# Fitting a Helical Minibinder to Clostridium Thioredoxin

How can a helix grip a surface that mixes positive charge, hydrophobic side chains and exposed backbone? This site on Clostridium thioredoxin presents all three, with lysine and arginine beside loops bearing tryptophan and leucine. A binder must cover the nonpolar groups while leaving the polar ones with partners or access to water.

Target sequence: MAITELNNDNFKSKVESQEVVLIEFYADWCNVCKQLIEVLEVVAKENSKVKFYKINTEENKALSREYRVLSLPTFLVFKNGEMVEKINGFKPKQEIEQLLEKYI

Starting binder, 86 residues: MSPIEEIVRFIRRVLRGDREELADAVLDIIWRLQRDGVDFEPLEDEIAEAMEAIDDDDPERLREALRRLARALEEMEEREERERRR

Predicted structure:
């Protein structure tokens, strides 16, 4: 299942309209980011309660600055529009699933 | 030109720019360091100072943090050049 791209214009509406959202911040040069996206695609296929998105940091600098995305990959988890997790670096499938269990 | 020299040139160009360019540049610098495999652990204090200057909306403090970052990068490049000549 391909993960949908967000940007500055639609970020807030997607985060606020859905109960649990996970967003990965990435850059095209970041190979570890691509590896995490592949893991998230598997998790998304098995978890219909969480909506998954990705944001290109270099195309969305103001948003990346707002959430202090200093290193890549970084992913955020939102519950009912509020950030509840900010995770730096790669995480394997099992750790992501365990993390998400707290909010679904 | 080495990846560090390119980043230093980028910083010096940014230092002549407007305050909006300064804030965006901090993230660009960090991402360029990561992209090019430059260990920025020795730069954590300079990066933290830059982020604090952004939080305080203090462009002169941010310029000074970026100047220190450029100097620290130049020192790292000098050490790496010596190691390559071995």
């Amino acid at each position: 299942m391909a993960i949908t791209e967000l940007n500055n214009d639609n970020f807030k509406s997607k985060v606020e309209s859905q109960e649990v959202v996970l967003i990965e911040f990435y850059a095209d040069w970041c190979n570890v980011c691509k590896q995490l996206i592949e893991v998230l695609e598997v998790v998304a296929k098995e978890n219909s309660k969480v909506k998954f998105y990705k944001i290109n940091t270099e195309e969305n600098k103001a948003l990346s600055r707002e959430y202090r995305v200093l290193s890549l990959p970084t992913f955020l988890v939102f519950k009912n529009g509020e950030m509840v997790e900010k995770i730096n670096g790669f995480k394997p499938k099992q750790e992501i699933e365990q993390l998400l269990e707290k909010y679904i | 030109m080495s990846p560090i020299e390119e980043i230093v040139r980028f910083i010096r160009r940014v230092l002549r720019g407007d305050r909006e360019e300064l804030a965006d540049a901090v993230l660009d610098i960090i991402w360029r360091l990561q992209r090019d495999g430059v260990d920025f652990e020795p730069l954590e204090d300079e990066i933290a100072e830059a982020m604090e200057a952004i939080d305080d909306d203090d462009p002169e403090r941010l310029r000074e943090a970026l100047r220190r970052l450029a100097r620290a990068l130049e020192e790292m490049e000098e050490r790496e050049e010596r190691e390559r000549r071995r």

All structures and binding effects described here come from prediction, not laboratory measurement.

Helix 2 supplies most of the starting interface. At one end, binder Asp24 and Asp28 form salt bridges with target Arg65 and Lys61, respectively. Further along, binder Leu27, Ile30, Trp31 and Gln34 lie against the target loop spanning Val69 to Leu72, and binder Arg35 rests on target Trp29. From helix 3, binder Met51 and Asp55 reach target Arg68.

Every change is made in the binder. Each mutant is built from, and compared with, the best design so far, called the reference.

## Mutant 1

Arg35 to Glu and Met51 to Arg give a mutant predicted to bind far worse. In the reference, Arg35 lies on target Trp29, and Met51 against target Arg68 and Leu70. The mutant has no reliable placement, so any explanation is inference: glutamate suits an aromatic face less well than arginine does, and Arg51 would bring like charge toward target Arg68.

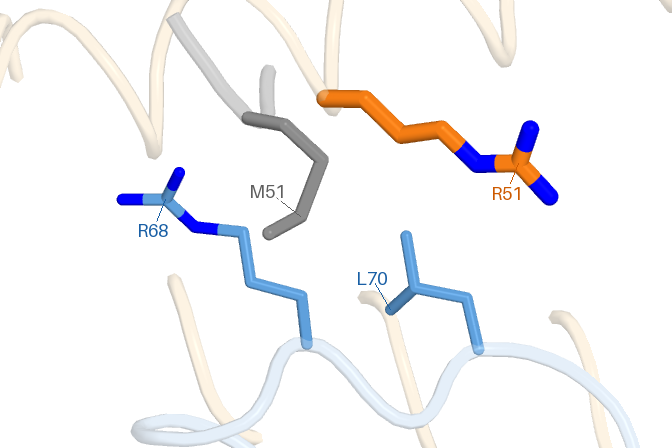
Met51 to Arg near target Arg68 and Leu70, with the old side chain gray, the new one orange and target residues blue. The close-ups each come from a single predicted structure, whose polar contacts are dashed; the description keeps to bonds found in a majority of the models.

## Mutant 2

With Asp24 to Val and Arg35 to Asn, predicted affinity falls sharply. No dependable binding arrangement emerges. Valine cannot reproduce the salt bridge from Asp24 to target Arg65, and asparagine offers target Trp29 less surface than arginine. Either loss could contribute.

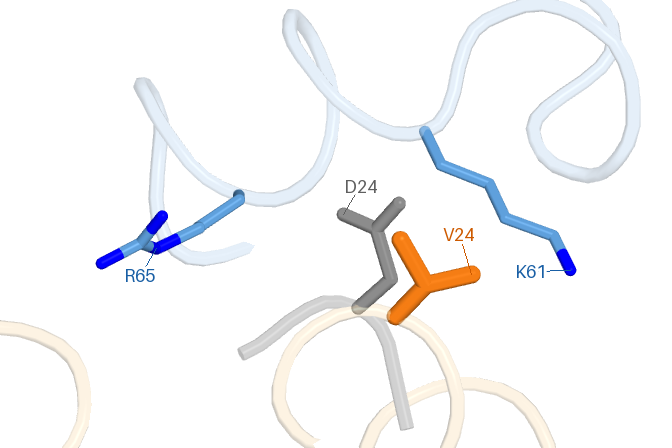
Asp24 to Val beside target Lys61 and Arg65.

## Mutant 3

The changes Leu27 to Lys and Gln34 to Ser greatly reduce predicted affinity. The binder's position becomes uncertain. Leu27 ordinarily sits against target Ser64, Arg65 and Leu70, an unpromising place for another positive charge. Gln34 hydrogen-bonds to the backbone of target Leu72, which the shorter serine may not reach.

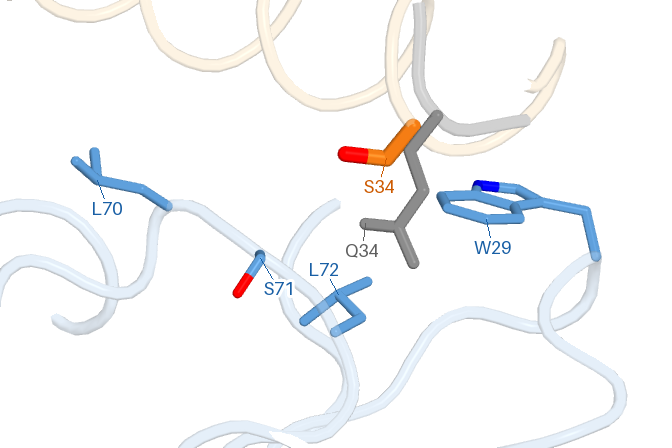
Gln34 to Ser near target Trp29, Leu70, Ser71 and Leu72, with the mutant laid onto the earlier design's pose.

## Mutant 4

Ala23 to Glu, Asp28 to Ile and Trp31 to Phe are together predicted to be affinity-neutral. Glu23 gains a salt bridge with target Arg65, while Ile28 touches target Lys61 without the former ionic pairing. Phe31 gives up tryptophan's hydrogen bonds to the backbone of target Val69 and Leu70, but nestles along that loop and against target Trp29. Gains and losses may cancel, and the reference stays.

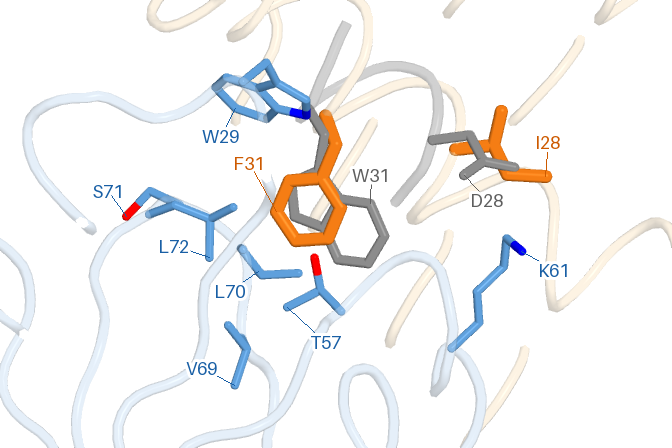
Trp31 to Phe and Asp28 to Ile among target Trp29, Thr57, Lys61 and the Val69 to Leu72 loop.

## Mutant 5

A mutant carrying Arg13 to Glu and Asp45 to Arg is expected to bind about as well as the reference. These positions, in helices 1 and 3, make no lasting target contact before or after, which probably explains why reversing their charges matters so little.

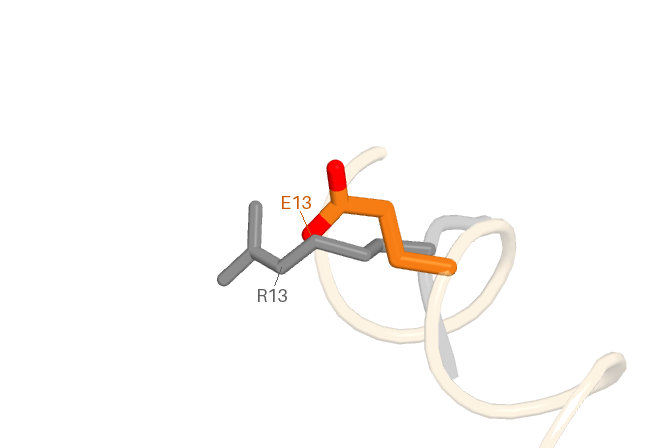
Arg13 to Glu, with no target residue near enough to draw.

## Mutant 6

After Asp28 to Tyr and Gln34 to Arg, computed affinity is much diminished. The complex cannot be modelled with confidence. Mutant 4 tolerates losing the Asp28 salt bridge with target Lys61, so suspicion falls on replacing Gln34, the partner of the target's Leu72 backbone. The bulk of tyrosine could also be responsible.

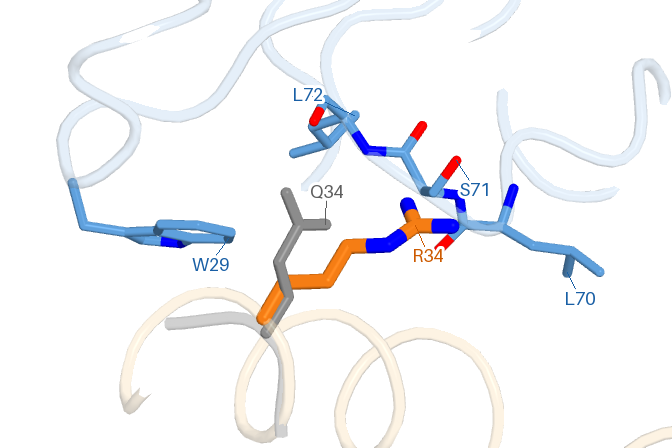
Gln34 to Arg near target Trp29 and Leu72, with the mutant laid onto the earlier design's pose.

## Mutant 7

Changing Gln34 to Met and Ile54 to Asp reduces predicted affinity. Again the binder finds no convincing position. Methionine resembles glutamine in length but cannot donate a hydrogen bond to the backbone of target Leu72. Ile54 only grazes target Arg65, although putting aspartate there might disturb helix 3 itself.

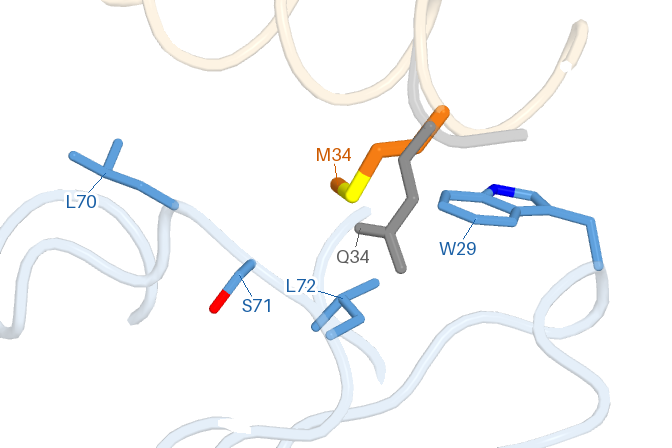
Gln34 to Met near target Trp29, Leu70, Ser71 and Leu72.

## Mutant 8

The combination of Glu20 to Ser, Asp24 to Asn and Gln34 to Lys is predicted to be affinity-reducing. The binder docks differently. Lys34 pairs with target Glu58 instead of meeting target Trp29 and Leu72, while Asn24 leaves target Lys61 and Arg65 and merely brushes Leu70. Position 20 stays out of contact. The new salt bridge apparently cannot compensate for the lost arrangement.

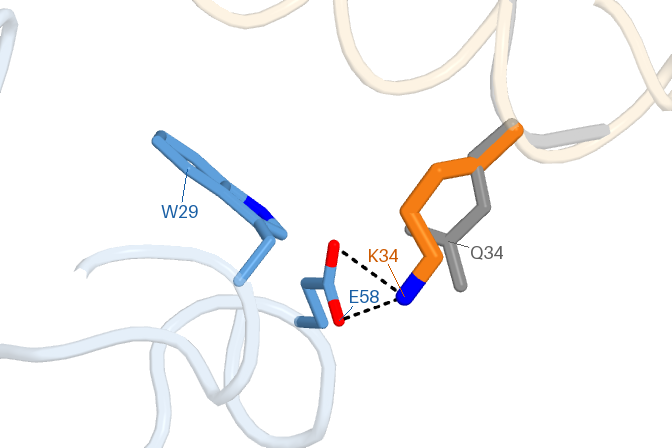
Gln34 to Lys with target Trp29 and Glu58, the old binder laid onto the new pose.

## Mutant 9

Gln34 to Trp and Arg35 to Trp yield a mutant expected to bind far worse. No trustworthy docking results. Both original residues touch target Trp29, but an aromatic neighbor does not guarantee room for more rings. The indoles may crowd this spot while displacing glutamine's backbone hydrogen bond.

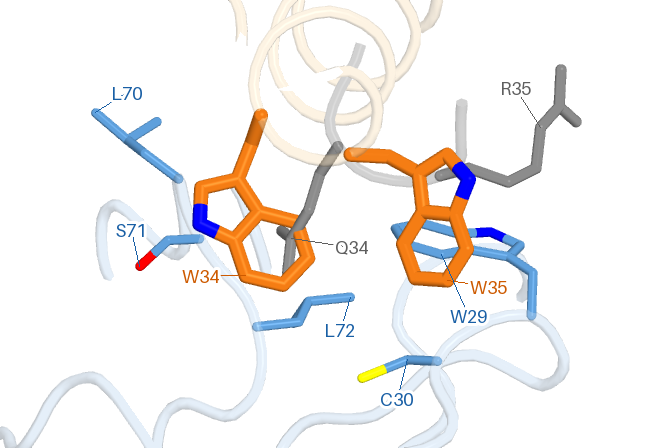
Gln34 to Trp and Arg35 to Trp near target Trp29, Cys30 and Leu72.

## Mutant 10

With Glu20 to Gln and Ile30 to Leu, predicted affinity is retained. Position 20 remains free of the target, and Leu30 covers target Leu70 as isoleucine does, suggesting that either hydrophobic shape serves. Binder Trp31 also picks up contact with target Trp29. Neither change is kept.

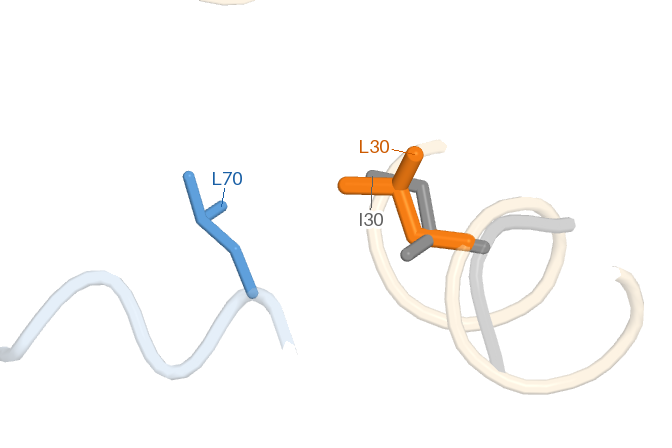
Ile30 to Leu against target Leu70.

## Mutant 11

The changes Trp31 to Tyr and Glu52 to Asp enhance predicted affinity. Tyr31 keeps contact with target Thr57 and Leu72 and a hydrogen bond to the Val69 backbone. It gains target Trp29, while giving up Glu58, Ser64 and the bond to Leu70. Asp52 forms a salt bridge with target Arg68 that the longer glutamate does not sustain.

Binder Leu27 now also reaches target Lys61, and binder Met51 reaches target Arg65. The smaller ring may let the helices settle more snugly, but its effect cannot be separated from the new ion pair. This mutant becomes the reference.

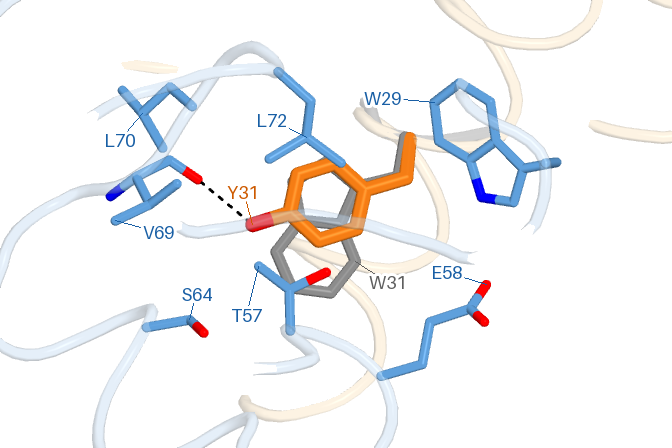
Trp31 to Tyr among target Trp29, Thr57, Glu58, Ser64, Val69, Leu70 and Leu72.

## Mutant 12

Tyr31 to Phe, Asp52 to Asn and Ile54 to Met are jointly predicted to be strongly affinity-reducing. Phe31 lies along the target loop but lacks the hydroxyl that bonds to Val69. Asn52 loses the salt bridge with target Arg68, while Met54 preserves contact with target Arg65. The recently gained contacts of binder Leu27 and Met51 disappear. Since mutant 4 tolerates Phe31, the combined losses are a likelier cause than the ring alone.

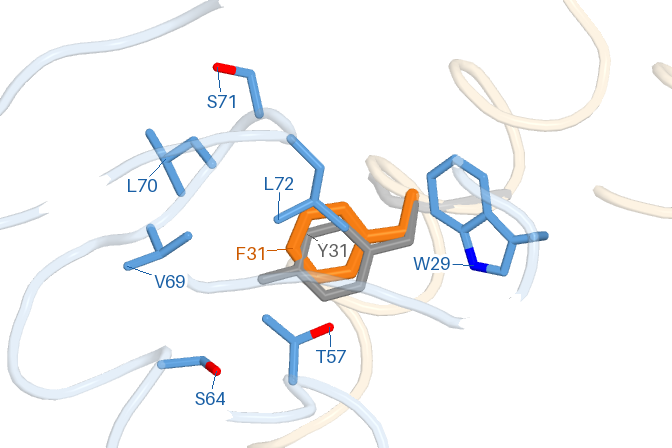
Tyr31 to Phe near target Trp29, Thr57 and the Val69 to Leu72 loop.

## Mutant 13

A mutant with Leu27 to Ile and Arg35 to Tyr is predicted to bind far worse. Ile27 retains target Ser64 and Arg65 but loses Lys61, and Tyr35 still lies on target Trp29. These modest differences do not explain so large a drop. Isoleucine's branching near the backbone may fit poorly, or arginine's charge may matter.

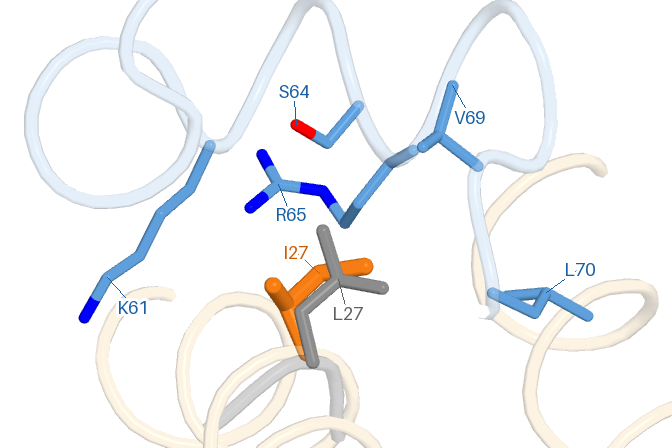
Leu27 to Ile near target Lys61, Ser64 and Arg65.

## Mutant 14

With Ala23 to Pro and Leu27 to Met, predicted affinity improves. Pro23 still touches target Arg65, and Met27 still meets target Lys61, Ser64 and Arg65, while binder Tyr31 loses contact with target Trp29. The contacts alone do not account for the gain. Flexible methionine may fit the hydrocarbon stems of the basic residues better, and proline may steady the beginning of helix 2. Both changes enter the reference.

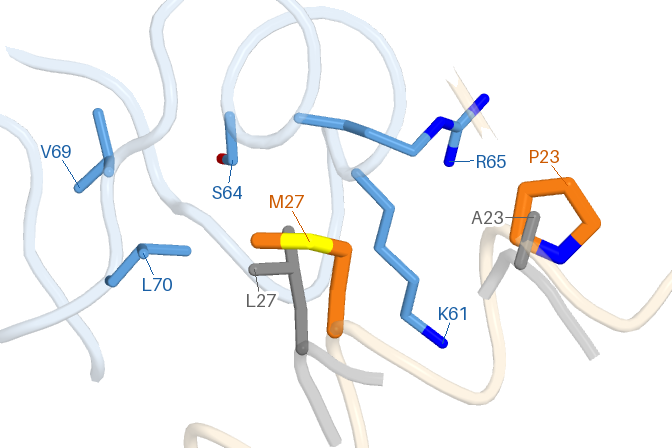
Leu27 to Met and Ala23 to Pro near target Lys61, Ser64 and Arg65.

## Mutant 15

The changes Asp24 to Pro and Tyr31 to Leu greatly reduce predicted affinity. Pro24 loses the salt bridge with target Arg65. Leu31 touches target Thr57 and Glu58 but loses Leu72 and the hydrogen bond to Val69. Binder Pro23 and Gln34 also lose their packing on target Arg65 and Leu72, respectively. Helix 2 seems to loosen at both ends, despite a new contact between binder Ile47 and target Leu70.

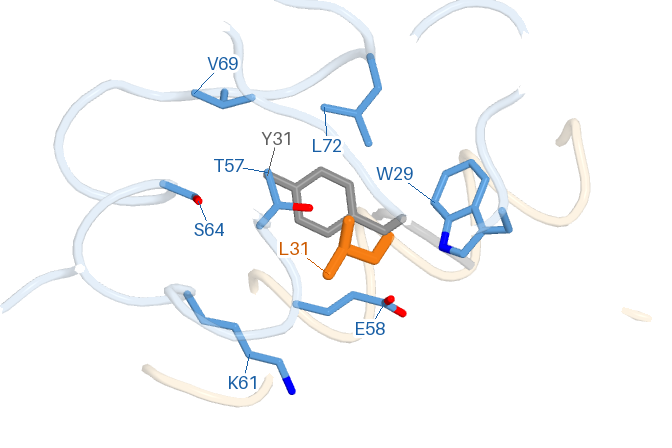
Tyr31 to Leu near target Thr57, Glu58, Val69 and Leu72.

## Mutant 16

Glu21 to Asp and Glu41 to Arg are predicted to be affinity-neutral. Neither position engages the target steadily in either design. Binder Arg19 comes near the like charge of target Lys61, with no evident overall cost, and the reference stands.

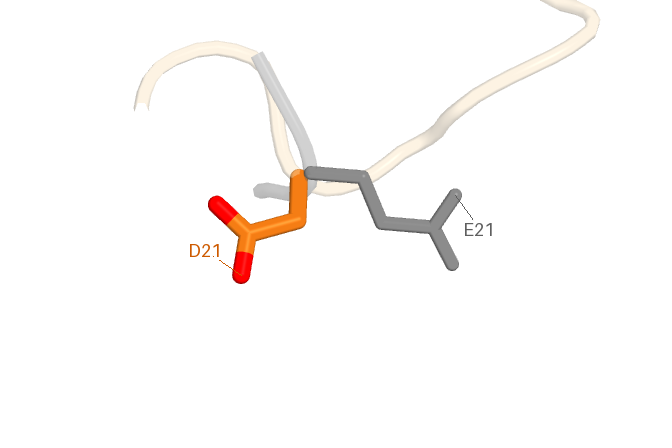
Glu21 to Asp, with no target residue within drawing range.

## Mutant 17

Phe40 to Gln, Ala48 to Asn and Arg61 to Ala give a mutant predicted to bind better. Loop position 40 only skims target Leu70 before and after, Asn48 lightly touches target Arg68 and Leu70, and binder position 61, in helix 4, has no steady target contact. Such faint contacts leave the gain unexplained, though removing an arginine might help against a basic site. All three changes carry forward.

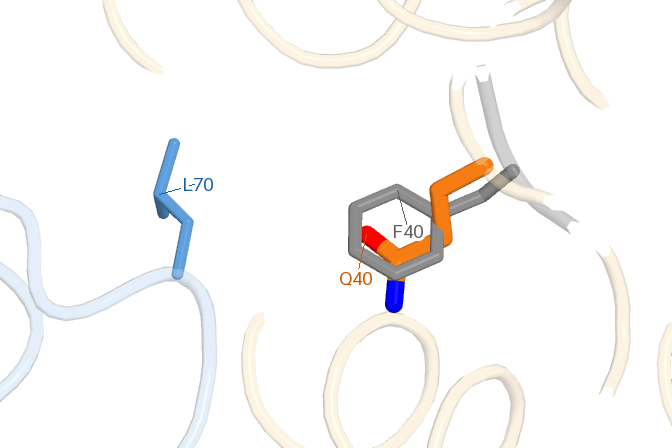
Phe40 to Gln near target Leu70.

## Mutant 18

After Pro42 to Lys and Glu60 to Arg, computed affinity is essentially unchanged. These positions in helices 3 and 4 remain clear of the target. Added positive charge seems harmless there, which cautions against explaining mutant 17 by net charge alone. The reference is retained.

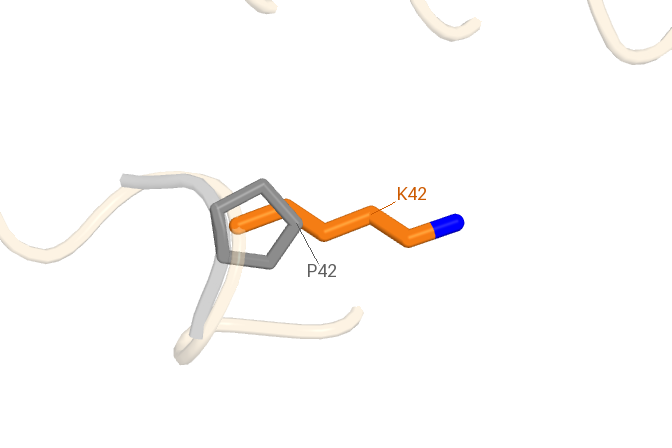
Pro42 to Lys, with no target residue close enough to show.

## Mutant 19

The changes Arg35 to Asn, Asn48 to Asp and Asp52 to Asn reduce predicted affinity. Asn35 still touches target Trp29, which binder Tyr31 also regains. Asn52 exchanges the salt bridge with target Arg68 for a hydrogen bond, and Asp48 hardly reaches that arginine. Moving the negative charge one turn along the helix apparently fails to replace the ion pair, although losing Arg35 may also contribute.

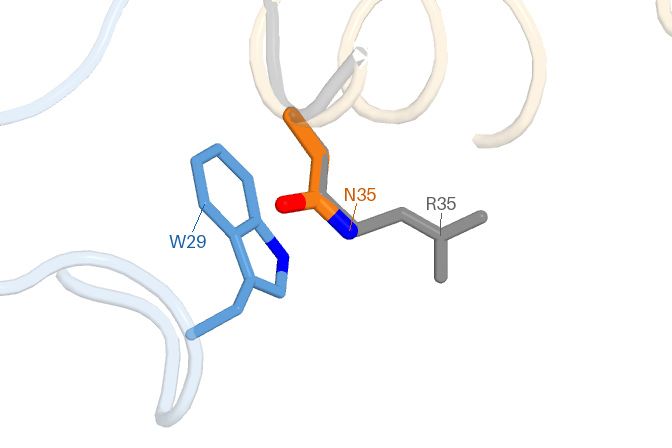
Arg35 to Asn beside target Trp29.

## What this target wants from a binder

The best design is mutant 17, which accumulates Trp31 to Tyr, Glu52 to Asp, Ala23 to Pro, Leu27 to Met, Phe40 to Gln, Ala48 to Asn and Arg61 to Ala. Its interface is modelled with confidence, and it is predicted to bind far better than the starting design.

Final sequence: MSPIEEIVRFIRRVLRGDREELPDAVMDIIYRLQRDGVDQEPLEDEINEAMDAIDDDDPEALREALRRLARALEEMEEREERERRR

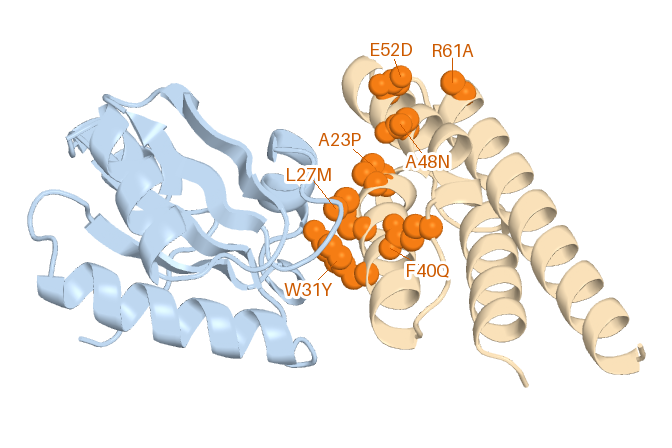
The whole final complex, with the target pale blue, the binder pale orange and side chains that differ from the start as orange spheres.

Along the target's loops, the predictions favor side chains that combine packing with hydrogen bonding: binder Tyr31 for the backbone of target Val69, and binder Gln34 for that of Leu72. Binder position 30 suits isoleucine or leucine against target Leu70, and position 35 is best left as arginine on target Trp29.

At the basic patch, they favor both acids and nonpolar cover. Binder Asp24 pairs with target Arg65, and binder Asp52 and Asp55 with target Arg68. Binder Asp28 pairs with target Lys61 but appears more replaceable. Binder Pro23, Met27, Met51 and Ile54 lie against these long target side chains.

The predictions discourage replacing binder Gln34, Arg35 or Asp24, neutralizing Asp52, putting leucine at 31, and placing positive charge at 27 or 51. Every such mutant fares worse in the models, but each carries other changes too, so these preferences remain inferences from combinations.